The target was a predicted phage-specific transcriptional regulator from Gammaproteobacteria.

Target sequence: MNELQFMSLKEVIELVTLKKTAIYDKIKKGEFPPQIRMGGNTIVFIKSELEFYLASKILEKDEKETVQKILEKREETFKPILEMYM

Starting nanobody, numbered sequentially along the chain: QVQLVESGGGLVQAGGSLRLSCAASGITRPFNLMAWYRQDPGKQRALVARISSDGRTIYDDSVKGRFTISRDNAKNTVHLQMNSLKPEDTAVYYCNATDVLLISTYWGQGTQVTVSS

Computed backbone of the complex, before any changes:
């Protein structure tokens, strides 16, 4: 069972074998799962999203479409949580 | 695999009551949220009521005071008690559930509620 887990930027660099600048450039283009800012200088990534991204890359799926699916799942899952408190 | 199955829909006269139920299978921990949505022909699904695992609820204004959402976390079921039904409540009602840990939402297949005048 894949529980919600965060990864640091260093862990992500190691996992995907891309340099920091390449990751940020892909994020700007909508081609990589975007980071989450936890406060201050701390950023994290969602581990299951990186696993999905890599599976999609291995199967030669379009990166922008993959990221769109990731962001849609984020919205569907977390927006209702926020609505319970607003 | 997670499945949601609705029951309890049907035909009822205006002023009557129905109790919708939704049972989940394929997961043992309680969902973070469970909800009922309705769908009218040609429209997007609209929230009717939502309940969190700790019992917090929200309702659409049109059903407040008439409908009550409740859940049983041990059985992973959610219910919608629909009282003082009106013809305007006629719709397909869908069960919905959210699991934050899997970053996933699930939908049932829907149950028809028809309220005759």
């Amino acid at each position: 069972m894949n529980e919600l887990q965060f990864m640091s930027l260093k862990e992500v660099i190691e996992l995907v074998t891309l340099k920091k600048t390449a990751i940020y450039d892909k994020i700007k283009k909508g081609e990589f799962p975007p980071q989450i800012r936890m406060g201050g200088n701390t950023i994290v990534f969602i581990k299951s999203e990186l696993e999905f991204y890599l599976a999609s890359k291995i199967l030669e799926k379009d990166e922008k479409e993959t990221v769109q699916k990731i962001l849609e799942k984020r919205e569907e899952t977390f927006k209702p949580i926020l609505e319970m408190y607003m | 695999q997670v499945q949601l199955v609705e029951s309890g829909g049907g035909l009822v006269q205006a002023g009557g009551s129905l109790r919708l139920s939704c049972a989940a299978s394929g997961i043992t921990r309680p969902f973070n949220l469970m909800a009922w949505y309705r769908q009218d022909p040609g429209k997007q699904r609209a929230l009717v009521a939502r309940i969190s695992s700790d019992g917090r609820t929200i309702y659409d204004d049109s059903v407040k005071g008439r409908f009550t959402i409740s859940r049983d976390n041990a059985k992973n079921t959610v219910h919608l008690q629909m009282n003082s039904l009106k013809p305007e409540d006629t719709a397909v009602y869908y069960c919905n559930a959210t699991d934050v840990l899997l970053i996933s939402t699930y939908w049932g297949q829907g149950t028809q509620v028809t309220v005759s005048s």

All structures and changes in binding described here were computed, and none was measured.

The first candidate carried the nanobody mutations Leu101Thr, Ile103Leu and Ser104Phe, all in CDR3. Leu101 had contacted target Glu3 and paired its backbone with Leu4. Ile103 had lain against target Leu4, Ile46, Lys73, Thr77 and Phe78, and both it and Ser104 had made backbone hydrogen bonds to Thr77. The result was a large predicted loss against the starting design. No reliable complex emerged, perhaps because the closely fitted loop tolerated reshaping poorly.

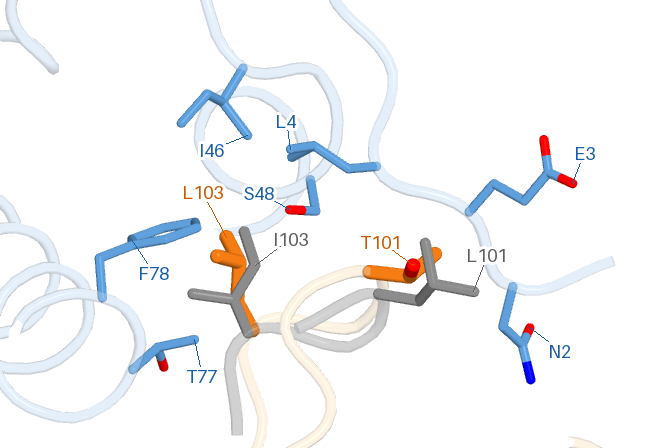
Ile103Leu and Leu101Thr near target Glu3, Leu4, Ile46, Thr77 and Phe78, with old side chains gray, new ones orange and target residues blue. Here and below, any dashes link polar atoms that lie close in one sampled model; the text counts only contacts that most of the models share.

Leu33Phe, Arg56Ile and Leu101Asn came next. Leu33 in CDR1 had rested on target Pro80, Ile81 and Met84, Arg56 in CDR2 on Met84 and Tyr85, and Leu101 on Glu3 and Leu4. This candidate scored below the starting design. Phe33 kept the same partners, but Ile56 lost target Tyr85 and Asn101 only grazed Glu3 and Leu4, suggesting weaker packing at both edges of the interface.

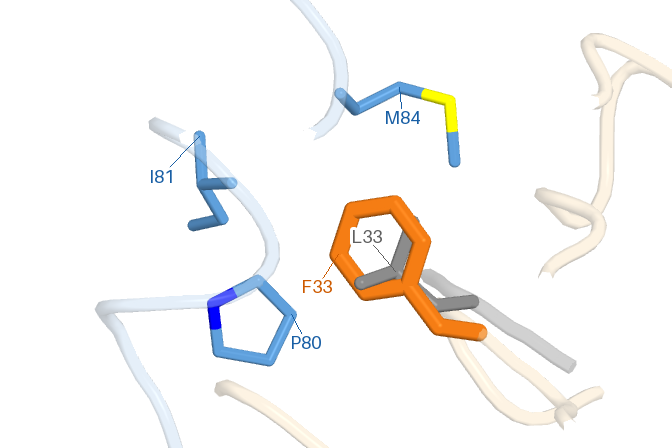
Leu33Phe beside target Pro80, Ile81 and Met84.

Asn32Trp, Thr98Ser and Asp99Gln altered a light contact with target Ile81, a firmer one with Thr77 and a light one with Thr77, respectively. Computed binding went down sharply. With no dependable pose, the cause was unclear, although the bulky tryptophan may have lacked room.

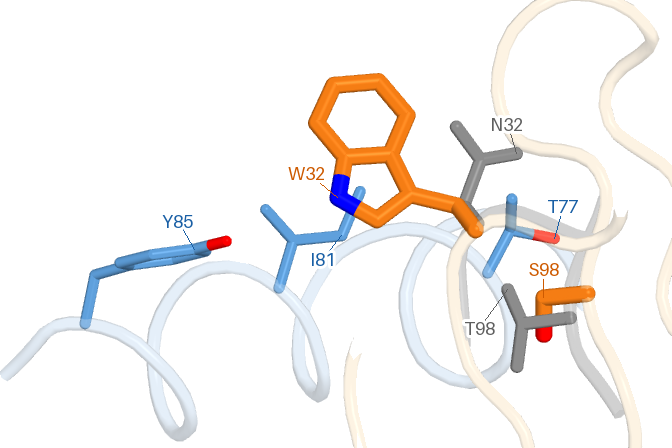
Asn32Trp and Thr98Ser near target Thr77, Ile81 and Tyr85.

Another candidate combined Ile58Asn, Thr98Ile and Thr105Ser. Ile58 had touched target Met84, Thr98 had touched Thr77, and Thr105 had hydrogen-bonded to Glu76. The set was predicted to improve binding and became the incumbent. Ile98 reached target Pro80 as well as Thr77, Asn58 stayed on Met84, and Ser105 stayed on Glu76 without the hydrogen bond. Extra nonpolar contact with the target helix was a plausible reason, though no mutation was tested alone.

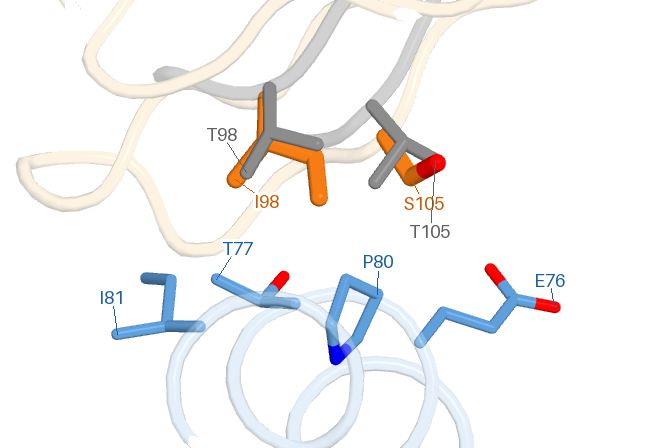
Thr98Ile and Thr105Ser along target Glu76, Thr77, Pro80 and Ile81.

Arg56Phe, Ile98Arg and Asp99Tyr were then introduced. Arg56 had covered target Met84 and Tyr85, Ile98 had covered Thr77 and Pro80, and Asp99 had brushed Thr77. The candidate scored far below the incumbent. Its placement was uncertain, but a long, charged arginine would be expected to suit the largely nonpolar surface under position 98 poorly.

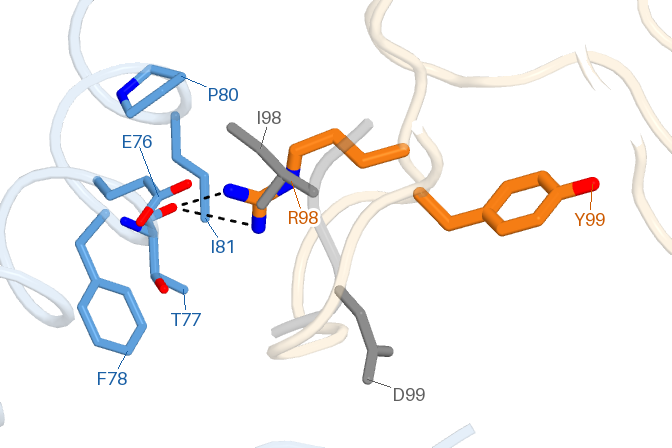
Ile98Arg and Asp99Tyr near target Thr77, Phe78, Pro80 and Ile81.

Leu33Ile, Ile51Leu, Leu101Tyr and Ser105Gln were tested together. Leu33 had spanned target Pro80, Ile81 and Met84, Ile51 had skimmed Met84, Leu101 now sat against Asn2, and Ser105 against Glu76. The combination was predicted to be deleterious. Ile33 lost target Pro80, Gln105 hardly met Glu76, Ile103 left Ile46, and Ser104 lost its bond to Thr77. These losses apparently outweighed new hydrogen bonds, including one from the Tyr101 backbone to target Leu4.

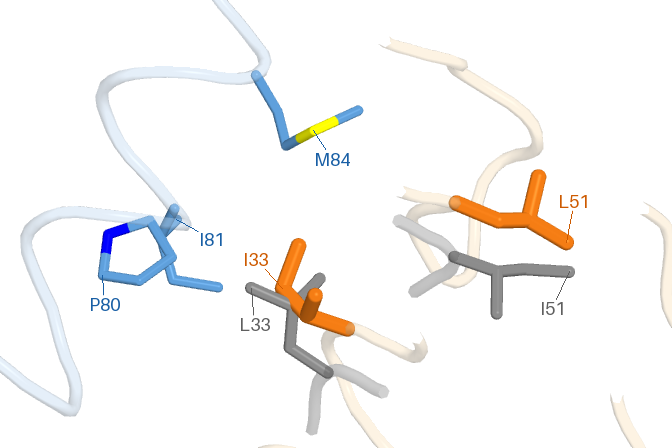
Leu33Ile and Ile51Leu near target Pro80, Ile81 and Met84.

The next mutations were Arg50Gly, Arg56Tyr and Asp99Ser. Arg50 in CDR2 had contacted target Pro80 and Met84 and formed a salt bridge with Glu83, Arg56 had lain on Met84 and Tyr85, and Asp99 had grazed Thr77. A predicted gain made this the new incumbent. Gly50 gave up the salt bridge and Ile103 lost target Ile46, but Tyr56 retained both partners and Asn58 gained a hydrogen bond to the Met84 backbone. Removing the long arginine at position 50 may have let CDR2 settle against the end of the helix, where an aromatic ring would suit methionine and tyrosine.

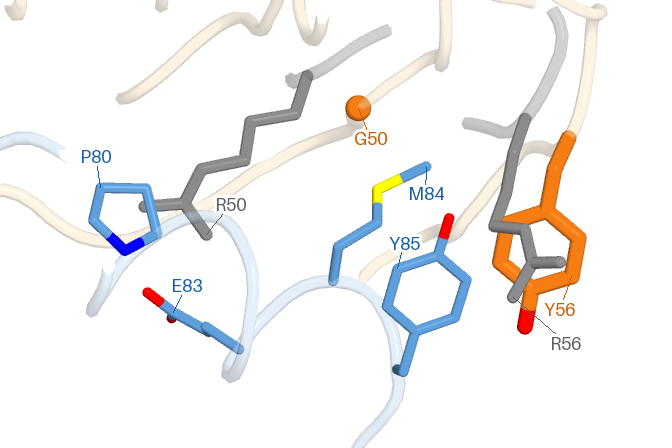
Arg56Tyr and Arg50Gly near target Pro80, Glu83, Met84 and Tyr85.

Arg29Tyr, Gly50Gln and Asn96Tyr changed residues with little direct involvement: Arg29 had brushed target Asn2, Gly50 had brushed Met84, and Asn96 had no consistent partner. Computed binding fell steeply. No trustworthy pose was obtained; glutamine may have refilled space that CDR2 now needed.

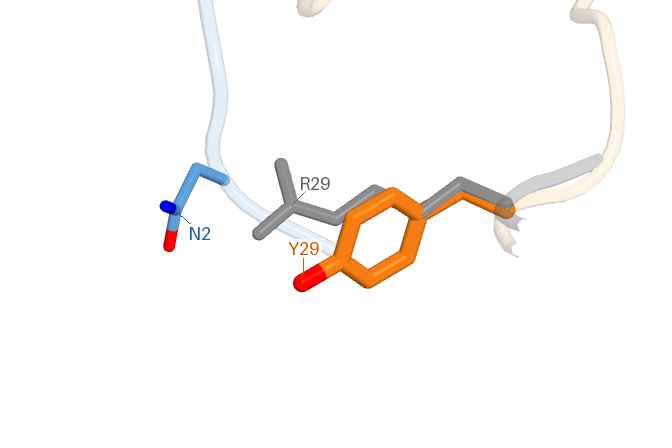
Arg29Tyr near target Asn2, with the variant laid onto the incumbent's pose.

Tyr56Arg and Asn58Ile restored two starting residues, alongside Ser105Asn. Tyr56 had contacted target Met84 and Tyr85, Asn58 had bonded to the backbone of Glu83 and Met84, and Ser105 had touched Glu76. These mutations were predicted to impair binding greatly. Arg56 kept the same partners and Asn105 bonded to the target Glu76 backbone, but Ile58 made only nonpolar contact with Met84. Losing the amide, which could satisfy exposed backbone groups where the helix ends, probably contributed.

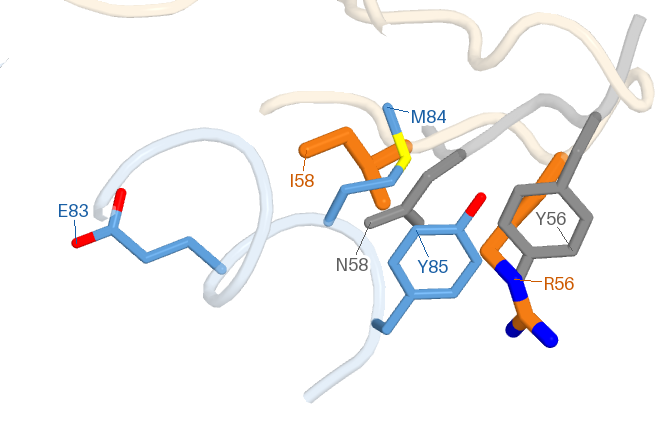
Tyr56Arg and Asn58Ile near target Glu83, Met84 and Tyr85.

In the candidate with Arg29Thr, Leu33Tyr and Tyr56Trp, the old residues had respectively skimmed target Asn2, covered Pro80, Ile81 and Met84, and lain on Met84 and Tyr85. It scored far below the incumbent. The complex could not be modelled with confidence, possibly because two enlarged side chains crowded target Met84.

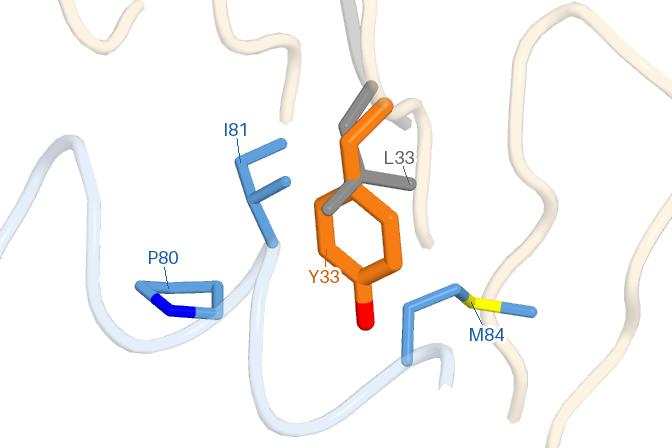
Leu33Tyr beside target Pro80, Ile81 and Met84.

Leu33Ile and Tyr56Trp were revisited with Thr57Leu. All three old residues had bordered target Met84, Thr57 only lightly, with Leu33 also reaching Pro80 and Ile81, and Tyr56 reaching Tyr85. The outcome was a predicted loss. Trp56 and Leu57 found no new partners, Val100 lost target Phe78, and Ile33 again missed Pro80, suggesting that leucine's shape fitted this patch better.

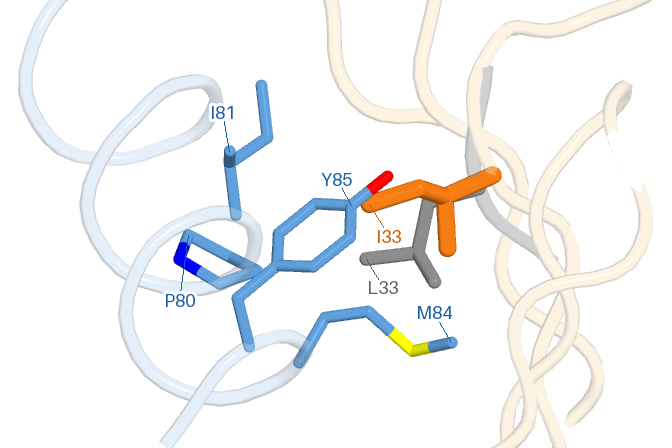
Leu33Ile near target Pro80, Ile81, Met84 and Tyr85.

Ile98Thr, Leu102Ala and Ile103Val shortened three CDR3 side chains. Ile98 had covered target Thr77, Pro80 and Ile81, Leu102 had grazed Lys73, and Ile103 had contacted Leu4, Lys73 and Thr77. Computed binding went down markedly. Thr98 kept only target Ile81, while Val103 touched Leu4 and Phe78 and lost the backbone bond to Thr77. The smaller residues probably underfilled the site, despite new hydrogen bonds from Tyr37 and Leu101 to target Glu83 and Leu4.

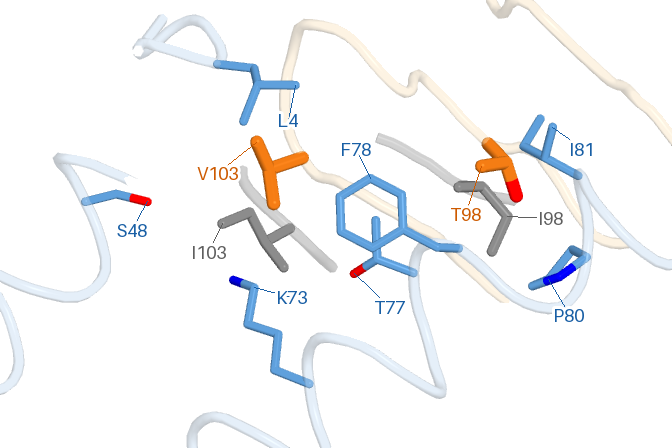
Ile103Val and Ile98Thr near target Leu4, Lys73, Thr77, Phe78, Pro80 and Ile81.

Pro30Thr, Thr57Phe and Leu101Thr followed. Pro30 had no regular partner, Thr57 had skimmed target Met84, and Leu101 had rested on Asn2 and Glu3. The set was predicted to be deleterious. Thr101 only brushed target Glu3 and Ser48, and Asn58 lost its bond to Glu83, although Ile103 regained Ile46. Like asparagine earlier, threonine seemed too short to cover the target's N-terminal segment.

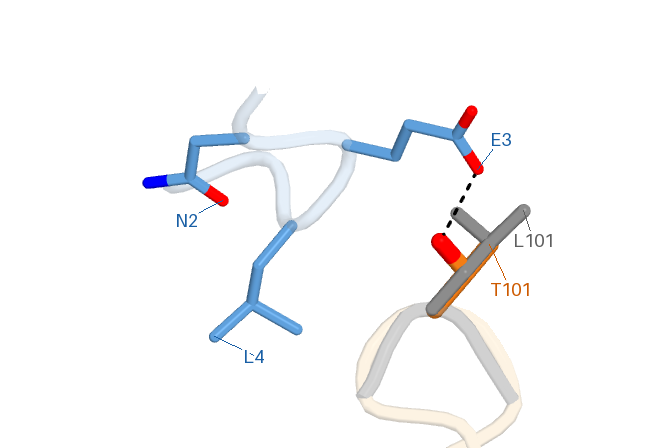
Leu101Thr beside target Asn2, Glu3 and Leu4.

Pro30Asp, Gly50Ile and Ser52Tyr replaced one residue without steady contact and two that lightly met target Met84, with Ser52 also near Tyr85. A large predicted loss resulted. No convincing pose was found, and added bulk at positions 50 and 52 may have held CDR2 away from the helix.

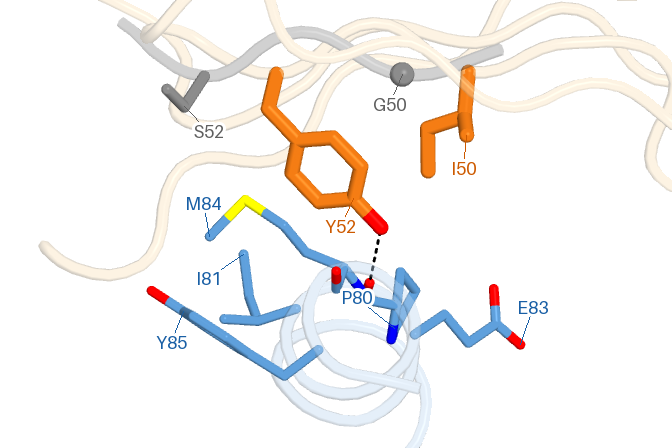
Ser52Tyr and Gly50Ile near target Pro80, Glu83, Met84 and Tyr85.

A further candidate carried Pro30Ala, Tyr56Leu, Asn96Ser and Val100Pro. Pro30 and Asn96 had no stable partners, whereas Tyr56 had lain on target Met84 and Tyr85, and Val100 on Leu4 and Phe78. The mutations were predicted to impair binding severely. The pose was again unresolved, leaving the cause open, though proline could have distorted CDR3.

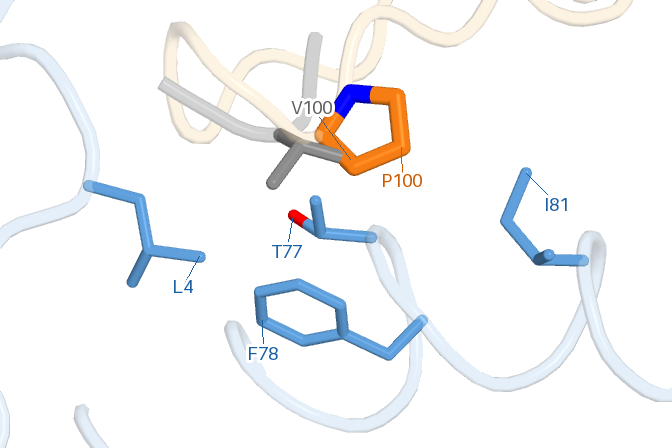
Val100Pro near target Leu4, Thr77, Phe78 and Ile81.

Arg29Phe, Asn32Asp, Ser52Ala and Leu101Tyr were also combined. Arg29 had grazed target Asn2, Asn32 had no steady partner, Ser52 had skimmed Met84 and Tyr85, and Leu101 had contacted Asn2 and Glu3. Computed binding went up, and the candidate replaced the incumbent. Phe29 sat more firmly on target Asn2, Tyr101 kept Asn2 and Glu3, and Ile103 regained Ile46, while Asn58 lost its bond to Glu83. The two rings may have covered the N-terminal segment better, but Leu101Tyr had also appeared in a losing candidate and could not be credited alone.

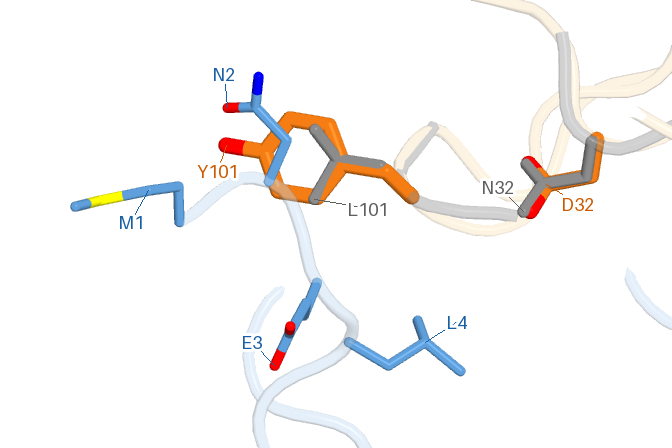
Leu101Tyr and Asn32Asp near target Met1, Asn2, Glu3 and Leu4.

This design was the best overall, with a confidently modelled interface and a large predicted gain over the start.

Final nanobody: QVQLVESGGGLVQAGGSLRLSCAASGITFPFDLMAWYRQDPGKQRALVAGIASDGYTNYDDSVKGRFTISRDNAKNTVHLQMNSLKPEDTAVYYCNAISVYLISSYWGQGTQVTVSS

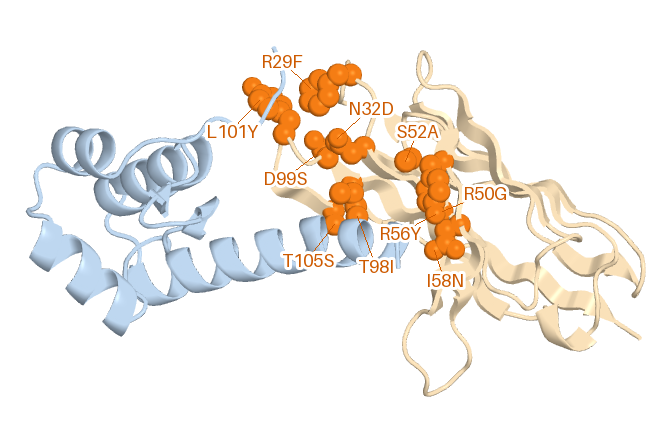
The final complex, with the target pale blue, the nanobody pale orange and side chains that differ from the start as orange spheres.

The predictions favored nonpolar coverage of the target helix from Thr77 to Tyr85, with leucine at nanobody position 33, isoleucine at 98 and tyrosine at 56. Small residues at 50 and 52 accompanied an asparagine at 58 that bonded to the target Met84 backbone, and the salt bridge to Glu83 appeared dispensable. In CDR3, the favored design used Val100 against target Leu4 and Phe78, and Ile103 against Leu4, Ile46 and Lys73. It also kept backbone hydrogen bonds from positions 103 and 104 to target Thr77, and a serine at 105 against Glu76. Aromatic residues at 29 and 101 covered target Asn2 and Glu3.

Because mutations always came in groups, these preferences remain inferences. The predictions disfavored candidates that replaced Leu33, returned bulk to position 50 or enlarged 52, put a polar or charged residue at 98 or a short polar one at 101, or altered Val100 or Ile103.